# Mutating a minibinder against a Gemella head-tail adaptor protein

The target is the head-tail adaptor protein from Gemella.

Target sequence: MDIVELDTRIIFQKVVLEFDELHQQLETWSDFFTCWSNLKLVTSSEVERHGVNLSSEVISFVVRKMPELKELNTLEYRIKYNNKFFDILEVDVFSKDKKFLRVKGVNSND

Starting minibinder sequence: NIVAILQAMFQALSNFILALQRNGNKGLSRSMRISLKLMLISLRKQLRRAQRAARRRARRSGSRGRRRRRRRRRHQ

In silico complex, binder last:
Amino acid sequence: MDIVELDTRIIFQKVVLEFDELHQQLETWSDFFTCWSNLKLVTSSEVERHGVNLSSEVISFVVRKMPELKELNTLEYRIKYNNKFFDILEVDVFSKDKKFLRVKGVNSND
Amino acid sequence: NIVAILQAMFQALSNFILALQRNGNKGLSRSMRISLKLMLISLRKQLRRAQRAARRRARRSGSRGRRRRRRRRRHQ
């Protein structure tokens, strides 16, 4: 990974559960941790095998392994980037270096 | 009530995925893990759509009810 540059700023958000006046559970998202990332678009063929009708962007975010991200998971966290929100599909660790996390996210415009 | 049904389905799928992760995803392929998360994302979108529709119906019912009472009072 000696040519990977972390040149893009992203924000990890963590979910906060609230209830509205109709007693419906709402997910709200608060900023949790801001860091630098390297971004790569993921090819649509990989996404099509799992969900063929998604028109959403899939981005692979590479970030440094930081103590604040130790508890990162696909259910409680999402990424804000470029005024878009990305649901986390998986969190992966580079087996070779262990200094980086790869986080695959899909844009969620709803 | 569709919102309650979708909320229950979303919670059940979330709990299932969490339990699998706590068990180290044993016996679960990478492709299946991603598919389950995509299903959860889709279900959340449906739930949010249903919630927005329910809030719109509540607003419309209140407004429609007030207009009907005003019209009937004018005729009496």
């Amino acid at each position: 990974m000696d040519i990977v540059e972390l040149d893009t700023r992203i924000i990890f958000q963590k979910v906060v559960l609230e209830f509205d006046e109709l007693h419906q559970q709402l997910e709200t998202w608060s900023d949790f941790f801001t860091c630098w990332s390297n971004l790569k678009l993921v090819t649509s063929s990989e996404v099509e095998r799992h969900g063929v009708n998604l028109s959403s962007e899939v981005i692979s975010f590479v970030v440094r392994k930081m103590p604040e991200l130790k508890e990162l998971n696909t259910l409680e966290y999402r990424i804000k980037y470029n005024n878009k929100f990305f649901d986390i599909l998986e969190v992966d660790v580079f087996s070779k270096d262990k200094k980086f996390l790869r986080v695959k996210g899909v844009n969620s415009n709803d | 009530n569709i919102v309650a049904i979708l909320q229950a389905m979303f919670q059940a799928l979330s709990n299932f995925i969490l339990a699998l992760q706590r068990n180290g995803n044993k016996g679960l392929s990478r492709s299946m893990r991603i598919s389950l998360k995509l299903m959860l994302i889709s279900l959340r979108k449906q739930l949010r759509r249903a919630q927005r529709a329910a809030r719109r119906r509540a607003r419309r019912s209140g407004s429609r009810g007030r207009r009907r009472r005003r019209r009937r009072r004018r005729h009496q």

All structures and effects on binding described here are computed, and none has been measured.

1. The first design carries R30K, which is predicted to be tolerated, with no real gain or loss. Arg30, on the binder's second helix, forms a salt bridge with the target's Glu90 while lying near the like charge of target Lys104. Lysine keeps both relationships and adds a salt bridge to target Asp92. One long, positive side chain seems to serve about as well as the other, and the starting sequence remains the best design so far.

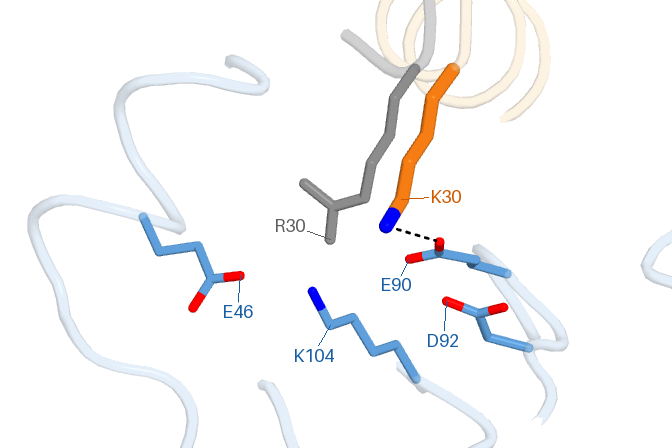
R30K with target Glu46, Glu90, Asp92 and Lys104, showing the old side chain in gray, the new one in orange and the target's residues in blue. In every panel, a dashed line is a polar contact in that particular model; the text counts only contacts that most of the models share.

2. With Q51H, predicted affinity falls. Gln51, farther along the binder's second helix, rests against target Gln24 and makes a hydrogen bond to the backbone of target Gln25. Histidine holds no lasting contact with the target, perhaps because its rigid ring fits poorly where the flexible amide lay. The mutation is dropped.

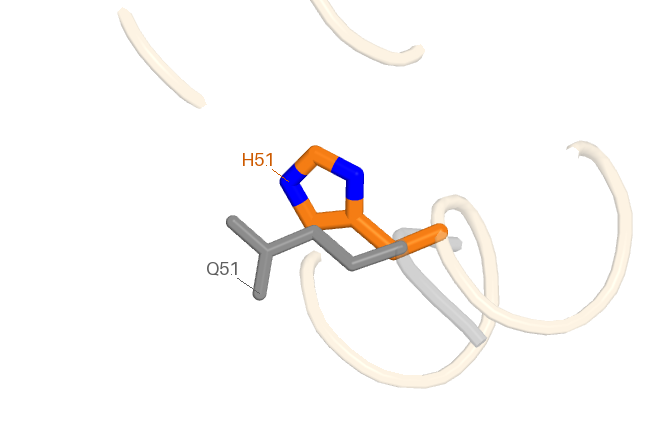
Q51H, with the old binder laid onto the new pose and no target residue near enough to draw.

3. I34E and R55K are made together, and the design underperforms in silico. At binder position 34, isoleucine lies against target His50; glutamate instead meets Leu89 and forms a salt bridge with Lys104, but also comes close to the target's negative Glu90. At binder position 55, lysine loses arginine's salt bridge to target Asp20. Either change to the second helix could be responsible, and neither is kept.

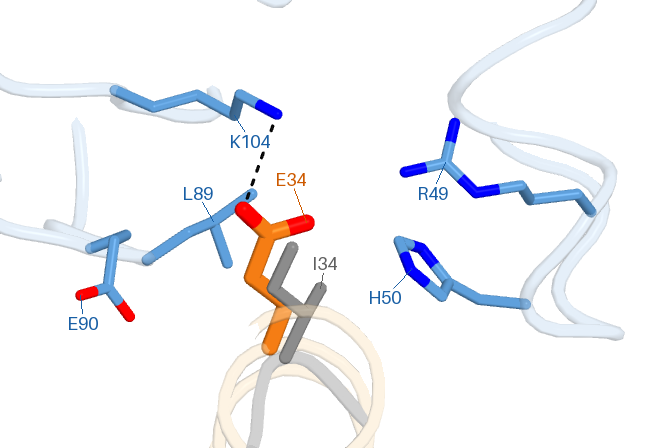
I34E among target Arg49, His50, Leu89, Glu90 and Lys104.

4. S31T leaves predicted affinity about where it was. Ser31 on the binder's second helix only grazes target His50, and threonine makes no stable contact, so this position appears to contribute little. The salt bridge from binder Arg48 to target Glu27 also disappears, without evident cost. Serine stays.

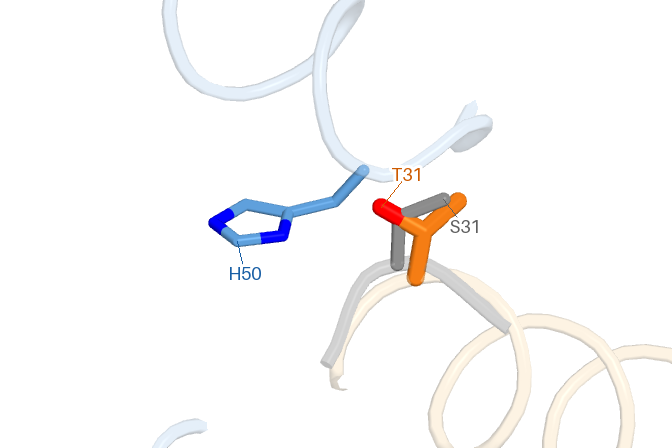
S31T beside target His50.

5. The S14D design is predicted to bind far more weakly. On the binder's first helix, serine and aspartate alike just brush target Leu75, while elsewhere binder Gln51 stops resting on target Gln24. These small shifts hardly explain so large a loss. Charge is a plausible cause, since the mutation brings a carboxylate toward a target surface that includes the acidic Glu27 and Glu76. It is not carried forward.

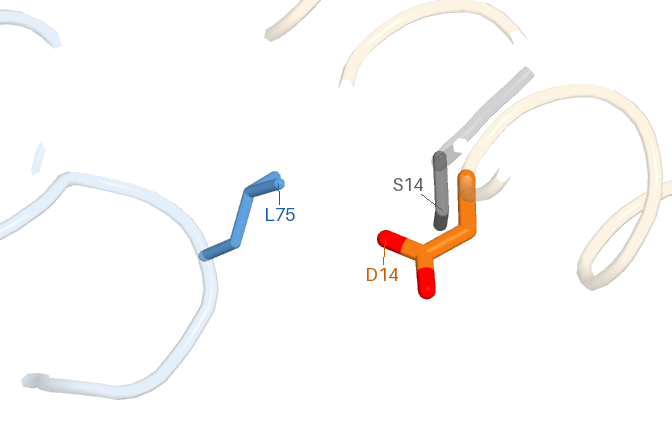
S14D next to target Leu75.

6. Combining V3L with K37I is computed to be neutral. Leu3, on the binder's first helix, touches target Gln24 as valine did. On the second helix, Ile37 keeps lysine's contacts with target Thr74 and Leu89 but cannot hydrogen-bond to the Thr74 backbone. The surroundings rearrange: binder Leu40, Ile41 and Arg44 gain contacts with target Leu75, Val106 and Trp29, respectively, while binder Ile17, Gln21 and Arg44 lose theirs with Leu75, Thr74 and Asp87. New packing may offset the lost polar bonds. The best design so far is unchanged.

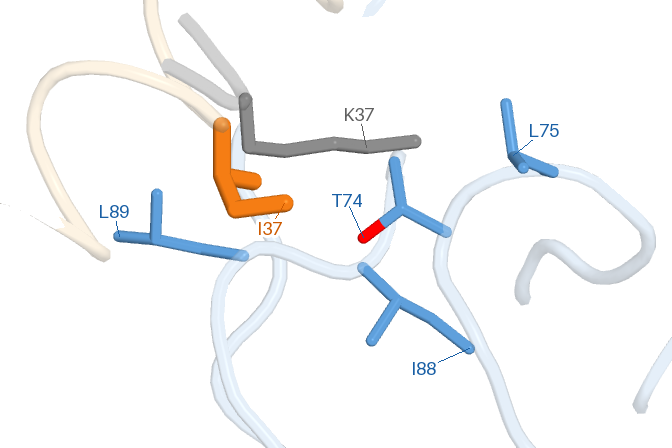
K37I with target Thr74, Leu75, Ile88 and Leu89.

7. L38Q is predicted to be damaging. Leu38 on the binder's second helix sits against target Leu89. Glutamine keeps that contact and also reaches target Val52, while binder Ile34 comes away from target His50. Leu89 and Val52 are both nonpolar, so the amide probably gives up hydrogen bonds to water without finding replacements. Leucine is retained.

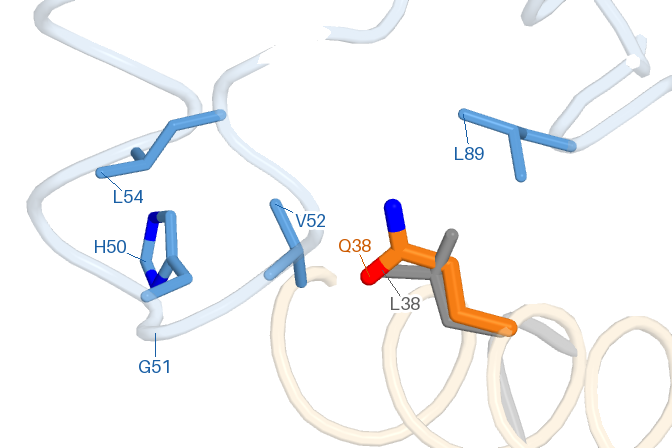
L38Q amid target His50, Gly51, Val52, Leu54 and Leu89.

8. Shortening a side chain with R30S makes no appreciable difference in silico. Serine replaces arginine's salt bridge to target Glu90 with a hydrogen bond, and binder Arg33, about a helical turn away, forms its own salt bridge to that glutamate. Binder Ile34 moves from target His50 to Leu89. The neighboring arginine may be covering for the missing charge, but with no net gain the mutation is set aside.

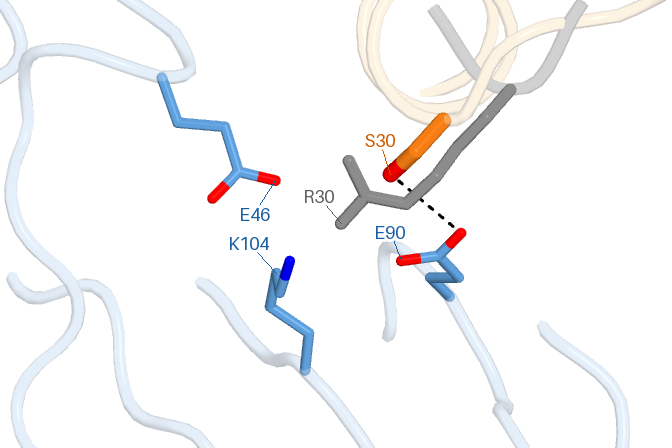
R30S near target Glu46, Glu90 and Lys104.

9. Predicted affinity falls with L38K. Lysine still lies against target Leu89, and binder Arg44 gains a contact with target Glu27, so lost contacts are not the explanation. As with glutamine, the likely cost is a polar group in a place better suited to a hydrocarbon. The binder keeps Leu38.

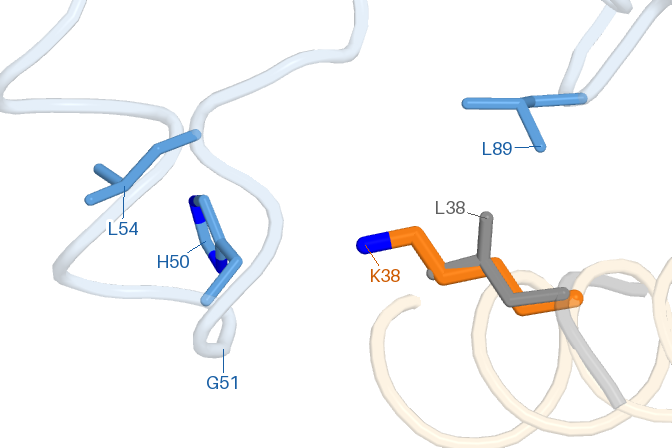
L38K with target His50, Gly51, Leu54 and Leu89.

10. V3K is predicted to be tolerated but brings no advantage. Near the start of the binder's first helix, lysine preserves valine's contact with target Gln24 and adds a hydrogen bond to it. The backbone of binder Gln51 gains a hydrogen bond to Gln24 too. Such bonds may do little more than replace those made with water. The best design so far still has valine.

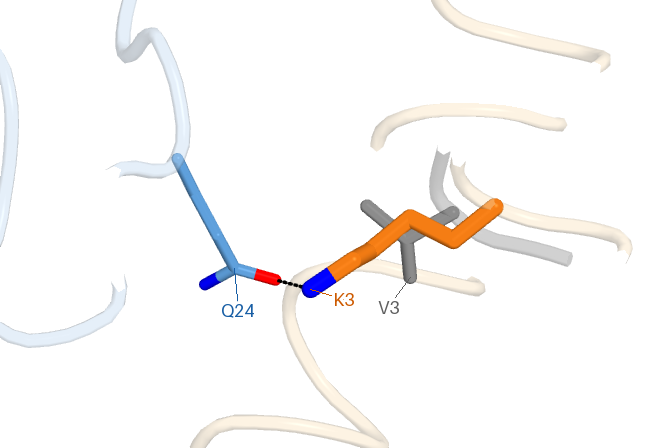
V3K alongside target Gln24.

11. The conservative mutation L40I is computed to be unfavorable. Leu40 on the binder's second helix only skims target Leu75, whereas isoleucine settles against it, and binder Arg44 gains a hydrogen bond to the Leu75 backbone. The contacts do not account for the result. One possibility is that isoleucine, which branches close to the backbone, suits the helix less well. Leucine stays.

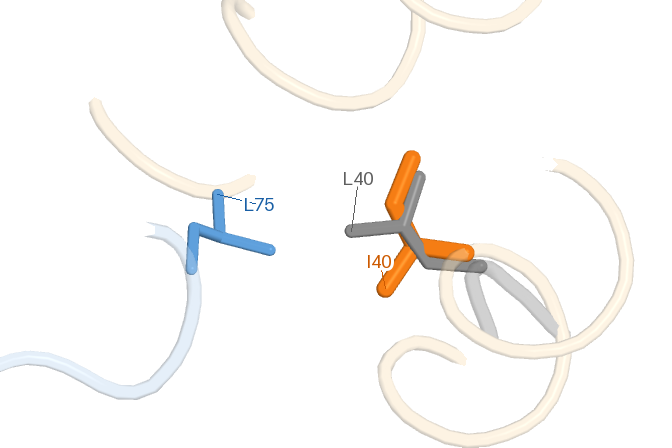
L40I and target Leu75.

12. R30H yields a design that is predicted to bind more weakly. Histidine touches target Glu90 and hydrogen-bonds to it, but the salt bridge is gone. Elsewhere, binder Gln51 gains contact with target Leu26, and binder Arg48 loses its salt bridge to target Glu27. Since serine is tolerated at position 30, loss of charge there is not a sufficient explanation. The difference may be that binder Arg33 does not step in this time. The mutation is discarded.

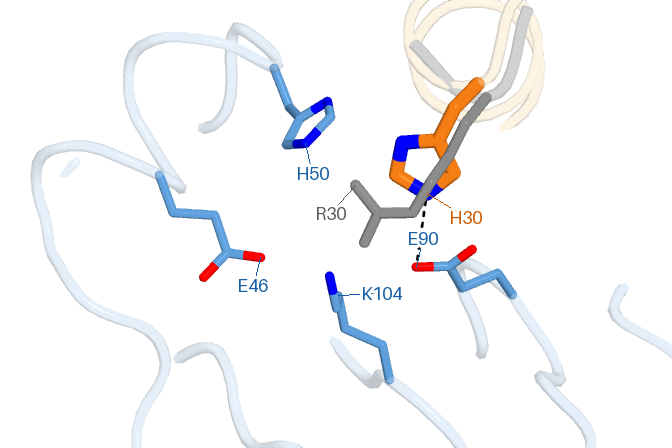
R30H among target Glu46, His50, Glu90 and Lys104.

13. With R64I, predicted affinity rises. Arg64, in the loop after the binder's second helix, has no settled contact with the target. Isoleucine lies against target Glu21, and binder Arg55 gains a salt bridge to the same residue. A compact nonpolar side chain may help this end of the binder settle onto the target's loop, since even glutamate offers methylene groups to pack against. This becomes the best design so far, and R64I is carried forward.

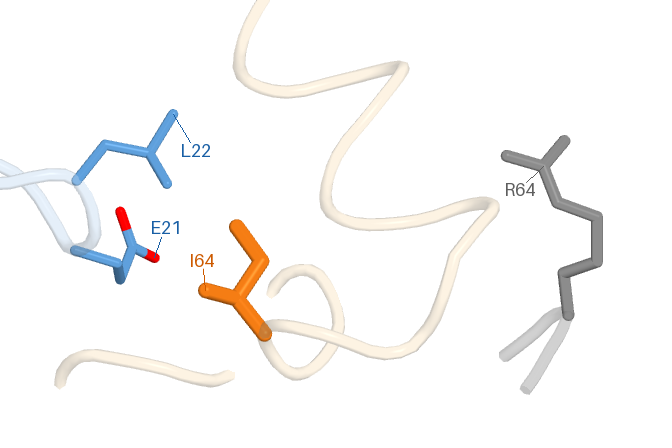
R64I with target Glu21 and Leu22, the old binder laid onto the new pose.

14. Adding I34A and R48L is predicted to be damaging. On the binder's second helix, Ala34 loses isoleucine's contact with target His50 and scarcely reaches Leu89. Position 48 has no stable partner in either model. Binder Lys45 gains a salt bridge to target Asp110, while binder Arg55 loses its bridge to Glu21. Reduced packing at position 34 is a reasonable suspect, but the two mutations cannot be separated, and both are dropped.

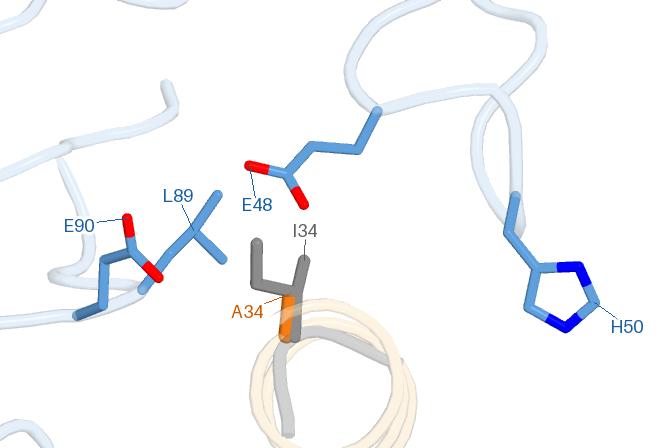
I34A with target Glu48, His50, Leu89 and Glu90.

15. R30K, now made alongside Ile64, again leaves predicted affinity essentially unchanged. In the best design so far, binder Arg30 hydrogen-bonds to target His50 and pairs with Glu90, close to the positive Lys104. Lysine gives up the hydrogen bond, avoids the like charge and bridges to both Glu90 and Asp92, while binder Phe10 loses contact with target Glu27. The gains and losses seem to cancel, and arginine remains.

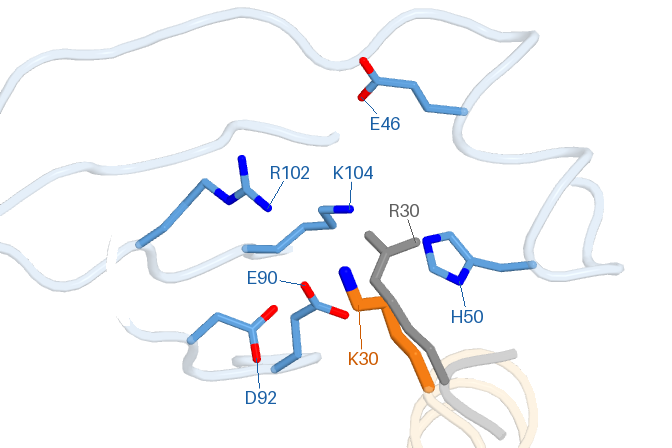
R30K surrounded by target Glu46, His50, Glu90, Asp92, Arg102 and Lys104.

16. The L18R design outperforms the best design so far in silico. On the binder's first helix, both leucine and arginine rest against target Leu75, so the contacts alone do not show why. Arginine's hydrocarbon stem may preserve the packing while its positive tip is attracted at longer range to acidic target residues such as Glu76. L18R is kept along with R64I.

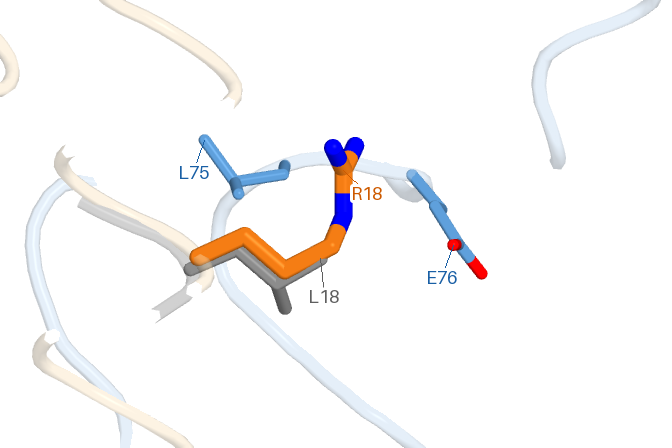
L18R beside target Leu75 and Glu76.

17. Together, S14K and Q51A are predicted to be advantageous. Where binder Ser14 hardly met target Leu75, lysine lies against it and forms a salt bridge with target Glu27. Binder Ala51 trades glutamine's contacts with target Gln24 and Gln25 for one with Leu26. The Gln25 backbone now hydrogen-bonds to binder Gln7, while binder Arg18 pairs with target Glu76 and binder Gln21 meets Leu75. A benefit from positive charge at position 14 would fit the large loss with aspartate, but neither mutation is tested alone, so the credit belongs to the pair. Both join the best design so far.

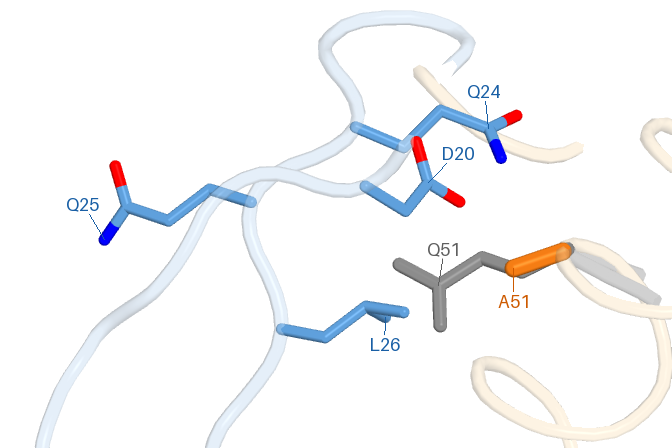
Q51A with target Asp20, Gln24, Gln25 and Leu26.

18. With K37W, predicted affinity falls sharply. Binder Lys37 lies against target Thr74, Ile88 and Leu89 and hydrogen-bonds to the Thr74 backbone. Tryptophan loses that bond and contacts only Thr74 and Leu75. Although binder Arg44 gains target Trp29, binder Gln21, Arg48 and Ile64 lose contacts with target Leu75, the Glu27 backbone and Leu22, respectively. Isoleucine, tried earlier with V3L, also lacks the Thr74 hydrogen bond yet is tolerated, so the bulk of the indole ring is the likelier problem. Lysine is retained.

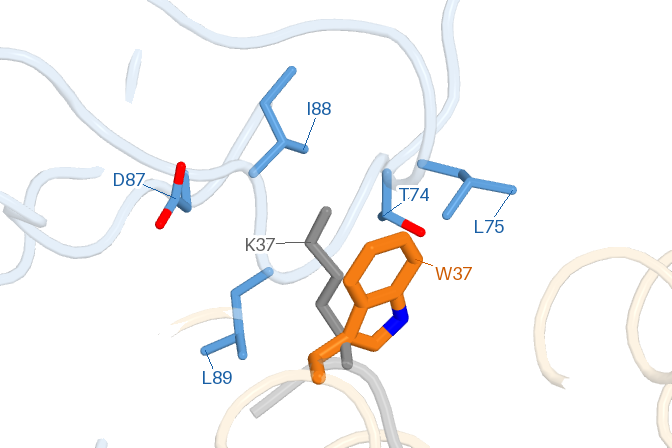
K37W among target Thr74, Leu75, Asp87, Ile88 and Leu89.

The best design overall is design 17, which carries S14K, L18R, Q51A and R64I. It is predicted to bind much more tightly than the starting minibinder, and its interface is modelled with confidence.

Final sequence: NIVAILQAMFQALKNFIRALQRNGNKGLSRSMRISLKLMLISLRKQLRRAARAARRRARRSGSIGRRRRRRRRRHQ

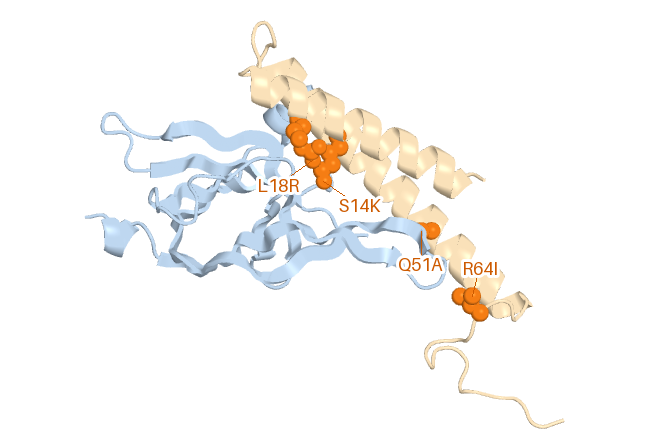
The whole final complex, with the target in pale blue, the binder in pale orange and the side chains that differ from the start as orange spheres.

Against this target, the predictions favor long, positive side chains facing acidic residues, with nonpolar packing in between. On the binder's first helix, Lys14 and Arg18 do both jobs, lying against target Leu75 and pairing with Glu27 and Glu76. On the second helix, the models favor a slender residue such as lysine at position 37, beside target Thr74, Ile88 and Leu89, and a nonpolar leucine at 38, against target Val52 and Leu89. Binder Ile34 also seems worth keeping, though it is only ever changed in pairs.

Toward the binder's far end, the predictions favor isoleucine at 64, against target Glu21 and Leu22, and alanine at 51, against target Leu26, at least when Lys14 is present. Binder Arg44, Arg55 and Arg59 supply salt bridges to target Asp87, Asp20 and Glu21, although their individual worth is untested. Binder positions 3 and 31 accept the mutations tried, and position 30 accepts lysine or serine.

The predictions argue most strongly against aspartate at binder position 14 and tryptophan at 37. They also disfavor polar or charged side chains at 38, isoleucine at 40, and histidine at 30 or 51. Extra contacts alone do not reliably raise predicted affinity, so a side chain is better judged by how its charge, size and polarity suit the patch of target it faces.